# Mutating an antibody Fv against a bacterial DNA polymerase beta domain protein region

The target is a DNA polymerase beta domain protein region from bacteria.

Target sequence: MSVPTAPEAIPSLFAREVRKRLGAHLKELRLFGSRARGDARVNSDYDMLVIVDARSPEIRATILDIEVDLIARYGVLVTSLVRSEAEWEQRQGTPLALNIEREGRRL

Starting Fv, numbered sequentially along each chain: VH: QVQLVQSGAEVKKPGASVKVSCKASGYTFTKYYIEWVRQAPRQGLEWMGEILPVANIIRLNQKFKDRVTMTRDTSTSTVYMELSSLRSEDTAVYYCARFDRPRFEIYWGQGTLVTVSS VL: DIVMTQTPLSLSVTPGQPASISCRSSQSLGELKDRDGLYWYLHKPGQPPQLLIYEVSKRASGVPDRFSGSGSGTDFTLKISRVEAEDVGVYYCMQSAQFPPTFGGGTKVEIK

Predicted complex (target, then binder):
Amino acid sequence: MSVPTAPEAIPSLFAREVRKRLGAHLKELRLFGSRARGDARVNSDYDMLVIVDARSPEIRATILDIEVDLIARYGVLVTSLVRSEAEWEQRQGTPLALNIEREGRRL
Amino acid sequence: QVQLVQSGAEVKKPGASVKVSCKASGYTFTKYYIEWVRQAPRQGLEWMGEILPVANIIRLNQKFKDRVTMTRDTSTSTVYMELSSLRSEDTAVYYCARFDRPRFEIYWGQGTLVTVSS
Amino acid sequence: DIVMTQTPLSLSVTPGQPASISCRSSQSLGELKDRDGLYWYLHKPGQPPQLLIYEVSKRASGVPDRFSGSGSGTDFTLKISRVEAEDVGVYYCMQSAQFPPTFGGGTKVEIK
């Protein structure tokens, strides 16, 4: 089965759907990892940071639904690191957080 | 209700292959990862790999990469794990599991004992 | 692969007394990009593994509050404040912060 060309970049599609479905719960979105650095291979994952006001099973399930829909439609793996604002603040200064701050792209 | 039913116990000789099935029901089969974990008497728990059925996305523990094949049949809501070139060290109970990551709930199959004896 | 080292290998506990199990990772788990997951499982013979703790310190559904997890970086601890007979089994830590998920070697808990 051929994979249809996305009508816009995968990170933009993800961001639009997450904003639509999470509304005010969403605080920040970033692309990170190899896709943000520009050294991705064609089959590299899209790594997303999703900052929300508070994590809930419903929010995480909604994000997973969006990821699975993108995988099914475009054949690309999208994975999310979901954090509340408080959780993300607690992780500032770690190497991962520093890499995301340095290399991540706000969506 | 979510249910995973695995195929029955198997006895194999070294060098053979075994194919274990895991039939899922009670949820949207394609949307959730199915993971495979084994429990060996002396080696404990080992994570073997996972499959996301919607796009046949498979990620394998490198330890097993050359010997494990994972497949799915969406028409029967079944995943399969095949382990080839069996050795006595592969004697274990093999579990499939659906990990509902948003809720951190795990639904396990009943386990499949594979015995490799010469 | 991240190596998870558990201590002790076995633990014999008088009923009603506390128990503590240590898990150490070969790399800091808070530094990895994948899932920020440190899990504790209890495996009883003849049953599938049971999830006790996720995300270092959060109890899974139905797990009694006598189980608590803590730690950060490379050092993690599972505590059982008052061991009961039903707590007997082999406890495993597992990291899912970096692919592939890896288990510790296990800690057998027994009642003496």

All structures here are modeled rather than measured, so read every effect on binding as a prediction.

## 1. Heavy arginine 103 to threonine

The starting Fv is the first baseline. Its heavy Arg103, in CDR-H3, rests against target Pro57. Threonine is strongly disfavored by the calculation, and the variant cannot be placed reliably on the target. A short, branched side chain probably cannot cover the proline ring as arginine's long stem does.

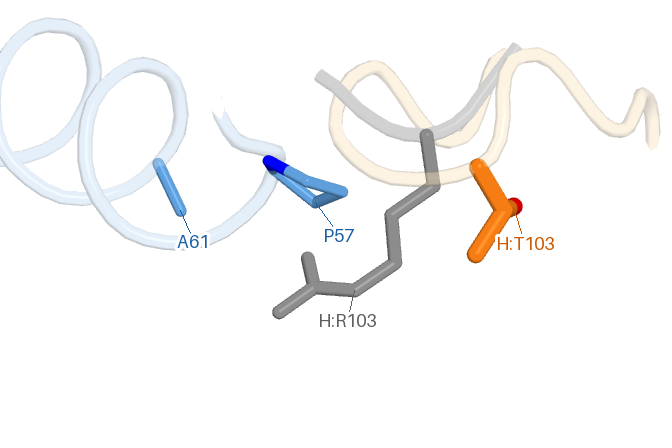
Heavy arginine 103 (gray) to threonine (orange), overlaid on the baseline pose, with target Pro57 and Ala61 in blue. The close-ups each come from a single predicted structure, whose polar contacts are dashed; the description keeps to bonds found in a majority of the models.

## 2. Heavy phenylalanine 104 to arginine

The next CDR-H3 residue, heavy Phe104, only grazes target Arg60. With arginine here, computed binding goes down sharply, and no dependable complex emerges. The added positive charge may repel Arg60, or the aromatic ring may be needed to support the loop.

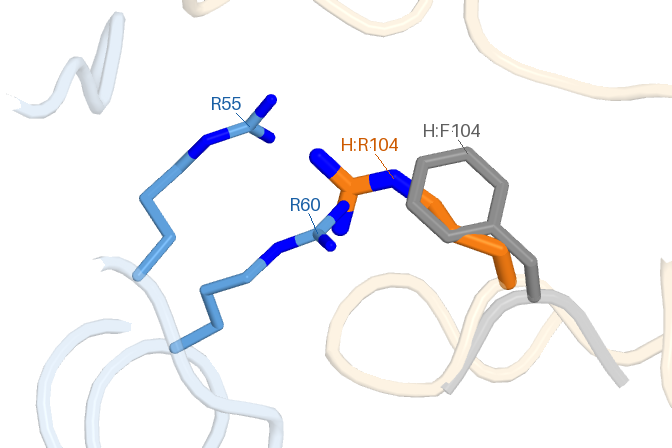
Heavy arginine in place of phenylalanine 104, overlaid on the baseline pose near target Arg55 and Arg60.

## 3. Heavy alanine 55 to valine

In CDR-H2, heavy Ala55 makes marginal contact with target Ile71. Valine is predicted to be very damaging and leaves the binding mode uncertain. So faint a contact explains little, though the site may lack room for a branched side chain.

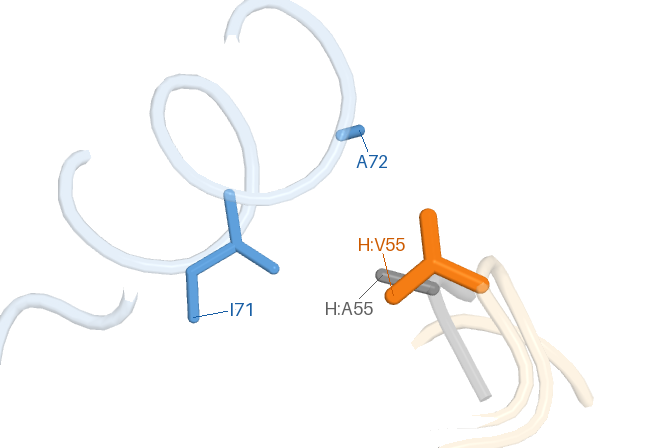
Heavy alanine 55 to valine, set on the baseline pose beside target Ile71 and Ala72.

## 4. Heavy arginine 103 to tyrosine

This mutation puts an aromatic ring where heavy Arg103 meets target Pro57. It is expected to hurt badly, and the model finds no convincing arrangement. Size alone seems insufficient: a rigid ring may be unable to follow the target helix as flexible arginine can.

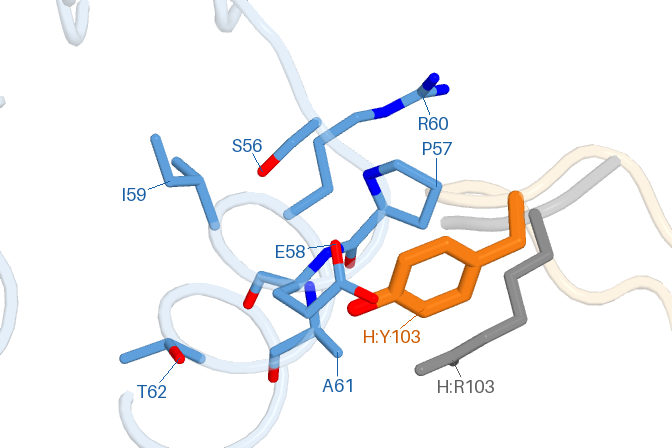
Heavy arginine 103 to tyrosine, overlaid on the baseline pose along target Ser56 through Thr62.

## 5. Light glutamate 55 to arginine

Light Glu55, in CDR-L2, forms a salt bridge with target Arg55. Reversing its charge sends computed binding far down, with no trustworthy placement of the Fv. The likely cause is that an attraction becomes a repulsion between arginines.

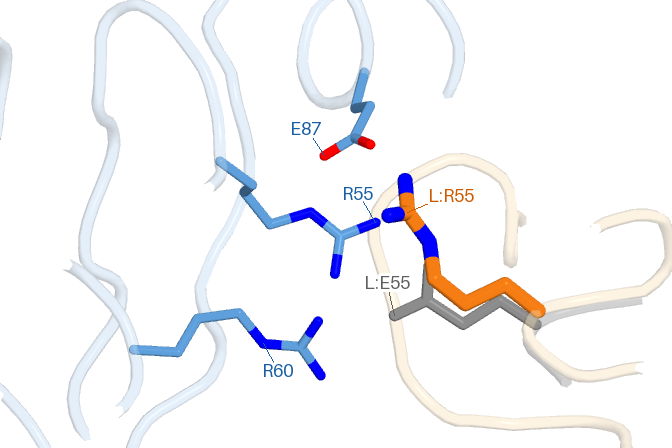
Light glutamate 55 to arginine, set on the baseline pose with target Arg55, Arg60 and Glu87.

## 6. Light glutamate 31 to methionine

Light Glu31, in CDR-L1, lies against target Pro95. Methionine is predicted to be tolerated, with no clear gain, so the baseline keeps glutamate. The new side chain meets the same proline, suggesting that this contact depends on the carbon chain more than on charge.

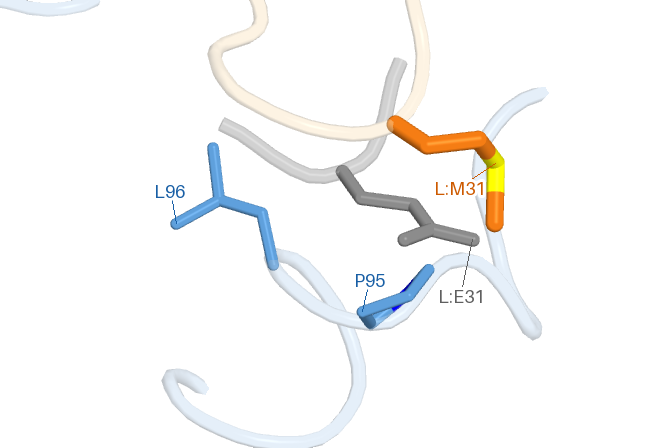
Light glutamate 31 to methionine beside target Pro95 and Leu96.

## 7. Heavy arginine 103 to isoleucine

Here a purely hydrophobic residue replaces heavy Arg103 next to target Pro57. The calculation strongly disfavors it, and the complex is poorly defined. With threonine, tyrosine and isoleucine faring alike, arginine's reach, flexibility or charge probably matters, although the Pro57 contact cannot tell us which.

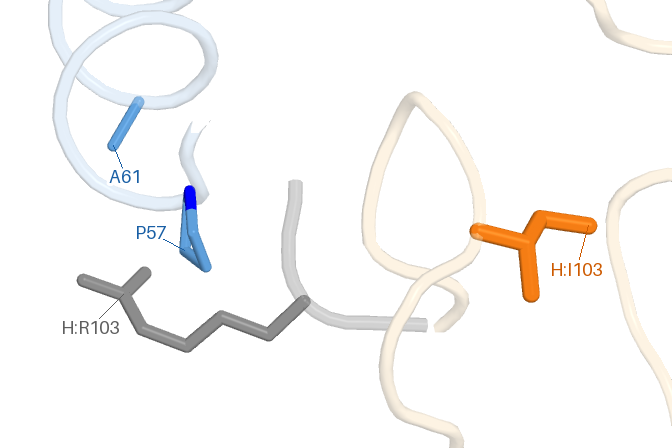
Heavy arginine 103 to isoleucine, overlaid on the baseline pose with target Pro57 and Ala61.

## 8. Heavy proline 102 to asparagine

Heavy Pro102, in CDR-H3, nestles against target Arg60, Ala61 and Leu64, and its backbone hydrogen-bonds to Arg60. Asparagine is expected to hurt greatly, so the starting Fv remains the baseline. No reliable structure results, but a polar amide plausibly fits poorly in this close, largely nonpolar contact.

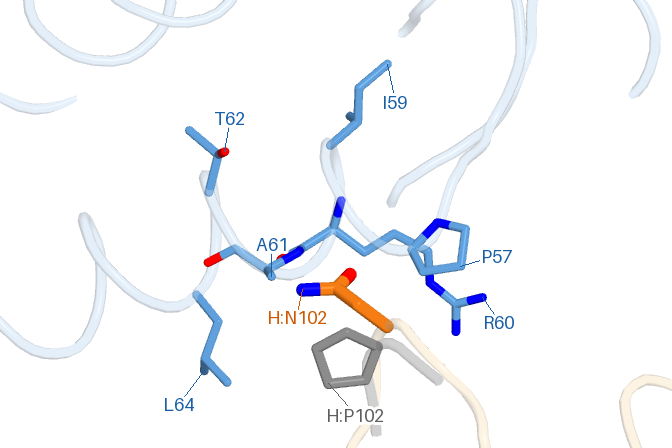
Heavy proline 102 to asparagine, set on the baseline pose near target Pro57, Arg60, Ala61 and Leu64.

## 9. Heavy isoleucine 57 to phenylalanine

Heavy Ile57, in CDR-H2, leans on target Ile71. With phenylalanine, computed binding goes up substantially, and this variant becomes the baseline.

The ring keeps the Ile71 contact and also reaches target Leu77 on a nearby strand, while heavy Leu52 gains contact with target Val68. The broader side chain probably covers this hydrophobic patch more completely, shielding it from water.

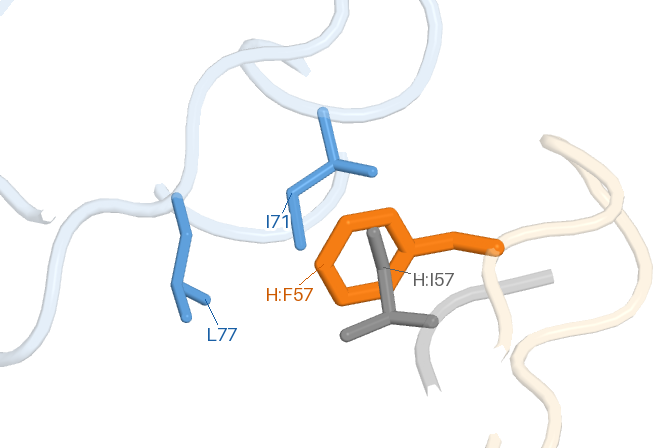
Heavy isoleucine 57 to phenylalanine with target Ile71 and Leu77.

## 10. Heavy lysine 31 to arginine

Heavy Lys31, in CDR-H1, makes a salt bridge with target Asp65. Arginine is predicted to be advantageous and joins heavy Phe57 in the baseline.

Arg31 bridges to target Asp65 and Asp69, hydrogen-bonds to the Asp65 backbone and lies against Val68. Its wide guanidinium group can donate hydrogen bonds in several directions, which likely suits aspartates a helical turn apart. Elsewhere, light Arg35 now sits near the similarly charged target Arg91.

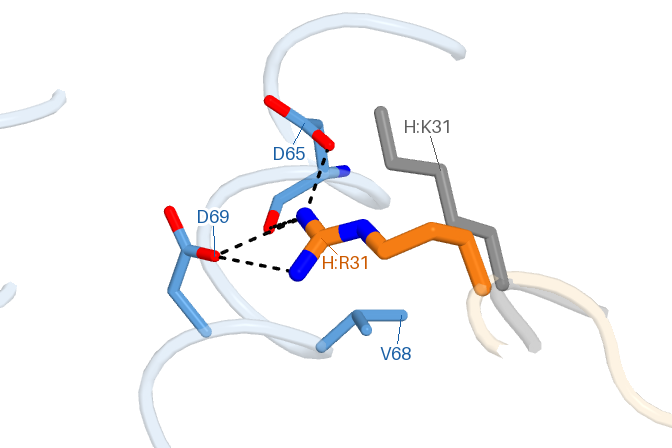
Heavy lysine 31 to arginine with target Asp65, Val68 and Asp69.

## 11. Heavy proline 102 to tyrosine

In the current baseline, heavy Pro102 touches target Pro57, Arg60, Ala61 and Leu64 and retains its backbone hydrogen bond to Arg60. Tyrosine is heavily disfavored by the calculation. It still meets Pro57, Arg60 and Ala61, but the hydrogen bond and the Leu64 contact disappear. The bulky ring probably displaces the loop backbone from the helix.

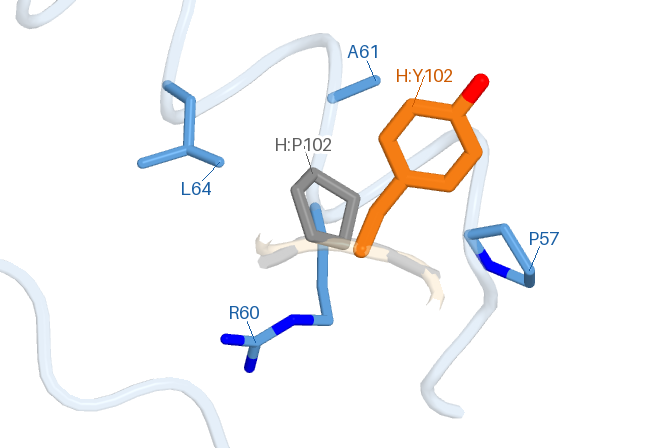
Heavy proline 102 to tyrosine among target Pro57, Arg60, Ala61 and Leu64.

## 12. Heavy proline 102 to alanine

This mutation trims heavy Pro102, on that same target helix, to a methyl side chain. Computed binding stays about level, and proline is retained.

Alanine preserves the hydrogen bond and the contacts with target Arg60 and Ala61 while giving up Pro57 and Leu64. Light Lys33 also settles against target Asp47. Set beside asparagine and tyrosine, this suggests that compactness and backbone placement matter more than the proline ring itself.

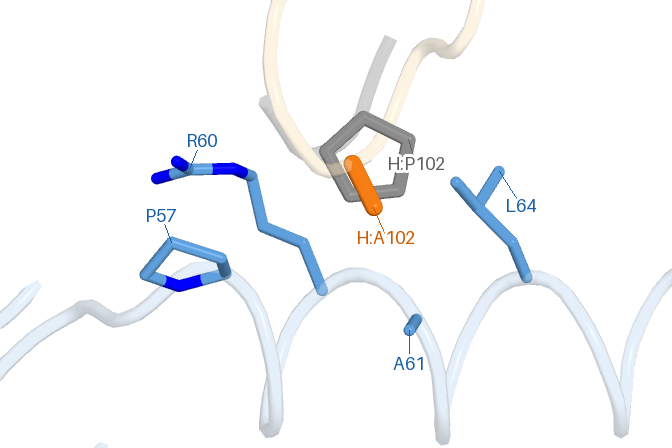
Heavy proline 102 to alanine among target Pro57, Arg60, Ala61 and Leu64.

## 13. Heavy arginine 31 to glutamate

Heavy Arg31 engages target Asp65, Val68 and Asp69. Glutamate is predicted to be severely damaging, and the Fv no longer has a well-defined position. A carboxylate cannot form salt bridges with the aspartates and most likely repels them.

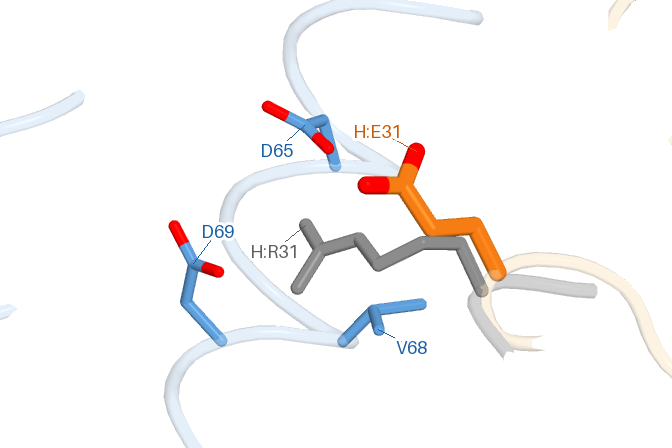
Heavy arginine 31 to glutamate, overlaid on the baseline pose with target Asp65, Val68 and Asp69.

## 14. Light arginine 35 to threonine

Light Arg35, in CDR-L1, lies against target Arg91 despite their shared positive charge. Threonine is expected neither to help nor to hurt, and the baseline stands. It only brushes target Arg83 and Arg91, so any relief from repulsion may be offset by lost contact.

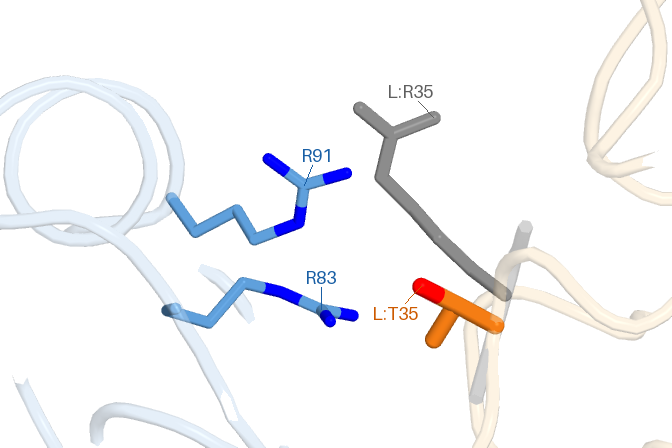
Light arginine 35 to threonine near target Arg83 and Arg91.

## 15. Heavy arginine 31 to serine

A small, neutral residue now replaces heavy Arg31, the partner of target Asp65 and Asp69. Computed binding goes down steeply. Serine merely skims target Val68, with the salt bridges and hydrogen bond gone, although light Lys33 gains close contact with target Asp47. Avoiding a negative charge is apparently not enough, and the site seems to need a long, positive side chain.

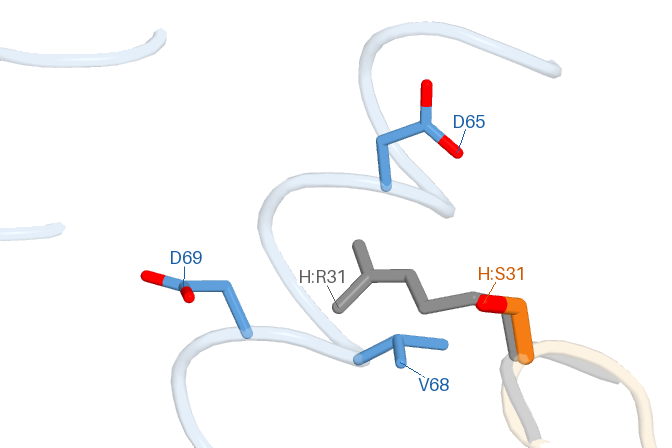
Heavy arginine 31 to serine with target Asp65, Val68 and Asp69.

## 16. Heavy valine 54 to tyrosine

Heavy Val54, in CDR-H2, sits on target Ala72. Tyrosine is disfavored by the calculation, so valine stays.

The ring touches target Val68 as well as Ala72, and heavy Ala55 gains contact with Ala72, but heavy Arg31 loses its contact with Val68. Tyrosine may be crowding that arginine, an example of how added contacts can come at a neighbor's expense.

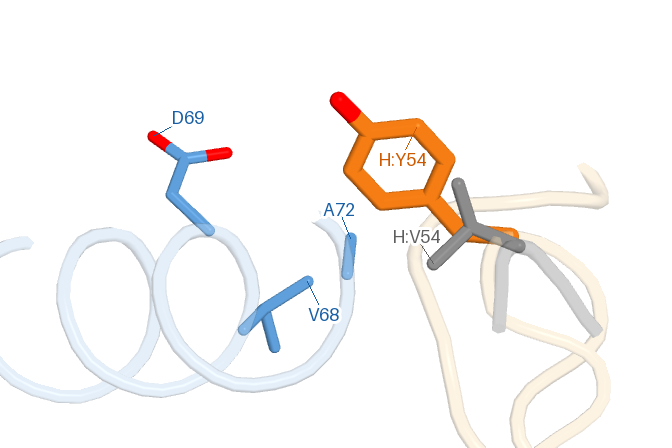
Heavy valine 54 to tyrosine beside target Val68, Asp69 and Ala72.

## 17. Light arginine 35 to proline

Light Arg35 still presses against target Arg91. Proline is favored by the calculation and is carried forward.

It contacts target Leu81 and Leu96 instead. Threonine also removes the positive charge without a predicted gain, so the benefit probably comes from these hydrophobic contacts, perhaps aided by a stiffer loop. Light Lys33 again closes on target Asp47, but that also happens in steps 12 and 15 and is unlikely to be decisive.

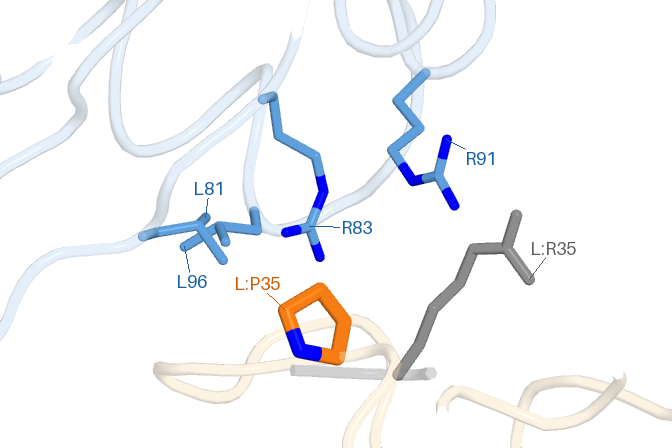
Light arginine 35 to proline with target Leu81, Arg83, Arg91 and Leu96.

## The resulting design and what the target favors

The best design in the series combines heavy isoleucine 57 to phenylalanine, heavy lysine 31 to arginine and light arginine 35 to proline. Its predicted binding is far better than that of the starting Fv.

Final sequence: VH: QVQLVQSGAEVKKPGASVKVSCKASGYTFTRYYIEWVRQAPRQGLEWMGEILPVANFIRLNQKFKDRVTMTRDTSTSTVYMELSSLRSEDTAVYYCARFDRPRFEIYWGQGTLVTVSS VL: DIVMTQTPLSLSVTPGQPASISCRSSQSLGELKDPDGLYWYLHKPGQPPQLLIYEVSKRASGVPDRFSGSGSGTDFTLKISRVEAEDVGVYYCMQSAQFPPTFGGGTKVEIK

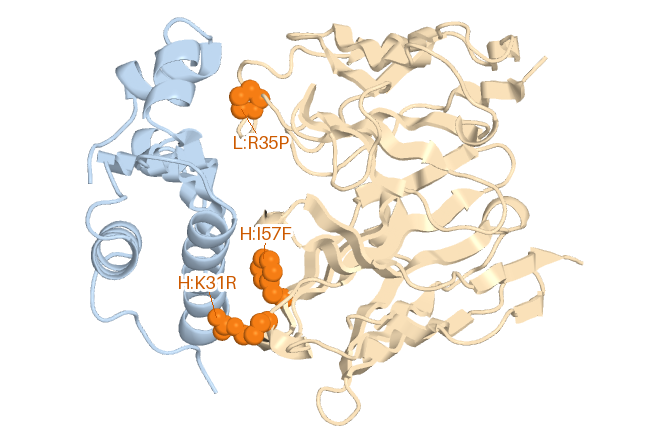
The whole final complex, with the target pale blue, the Fv pale orange and the side chains that differ from the start as orange spheres.

Along the target helix running from Asp65 to Ala72, the predictions favor arginine at heavy 31 for the aspartates and a hydrophobic CDR-H2 for the adjoining patch. Phenylalanine at heavy 57 spans target Ile71 and Leu77, with heavy Leu52 alongside, while heavy Val54 and Ala55 are preferred over the larger residues tried. In CDR-H3, the calculation favors proline or alanine at heavy 102, keeping the backbone hydrogen bond to target Arg60, followed by Arg103 and Phe104.

On the light chain, the predictions favor proline at 35 against target Leu81 and Leu96, and glutamate at 55 opposite target Arg55. Light 31 accepts glutamate or methionine. The final model also pairs light Lys33 with target Asp45 and Asp47, light Asp34 with target Arg83, and light Asp36 with target Arg83 and Arg91, though no step tests these salt bridges.

The changes predicted to cost most are reversing the charge at heavy 31 or light 55, shortening heavy 31 to serine, enlarging heavy 55 or 102, replacing heavy Arg103, and putting arginine at heavy 104.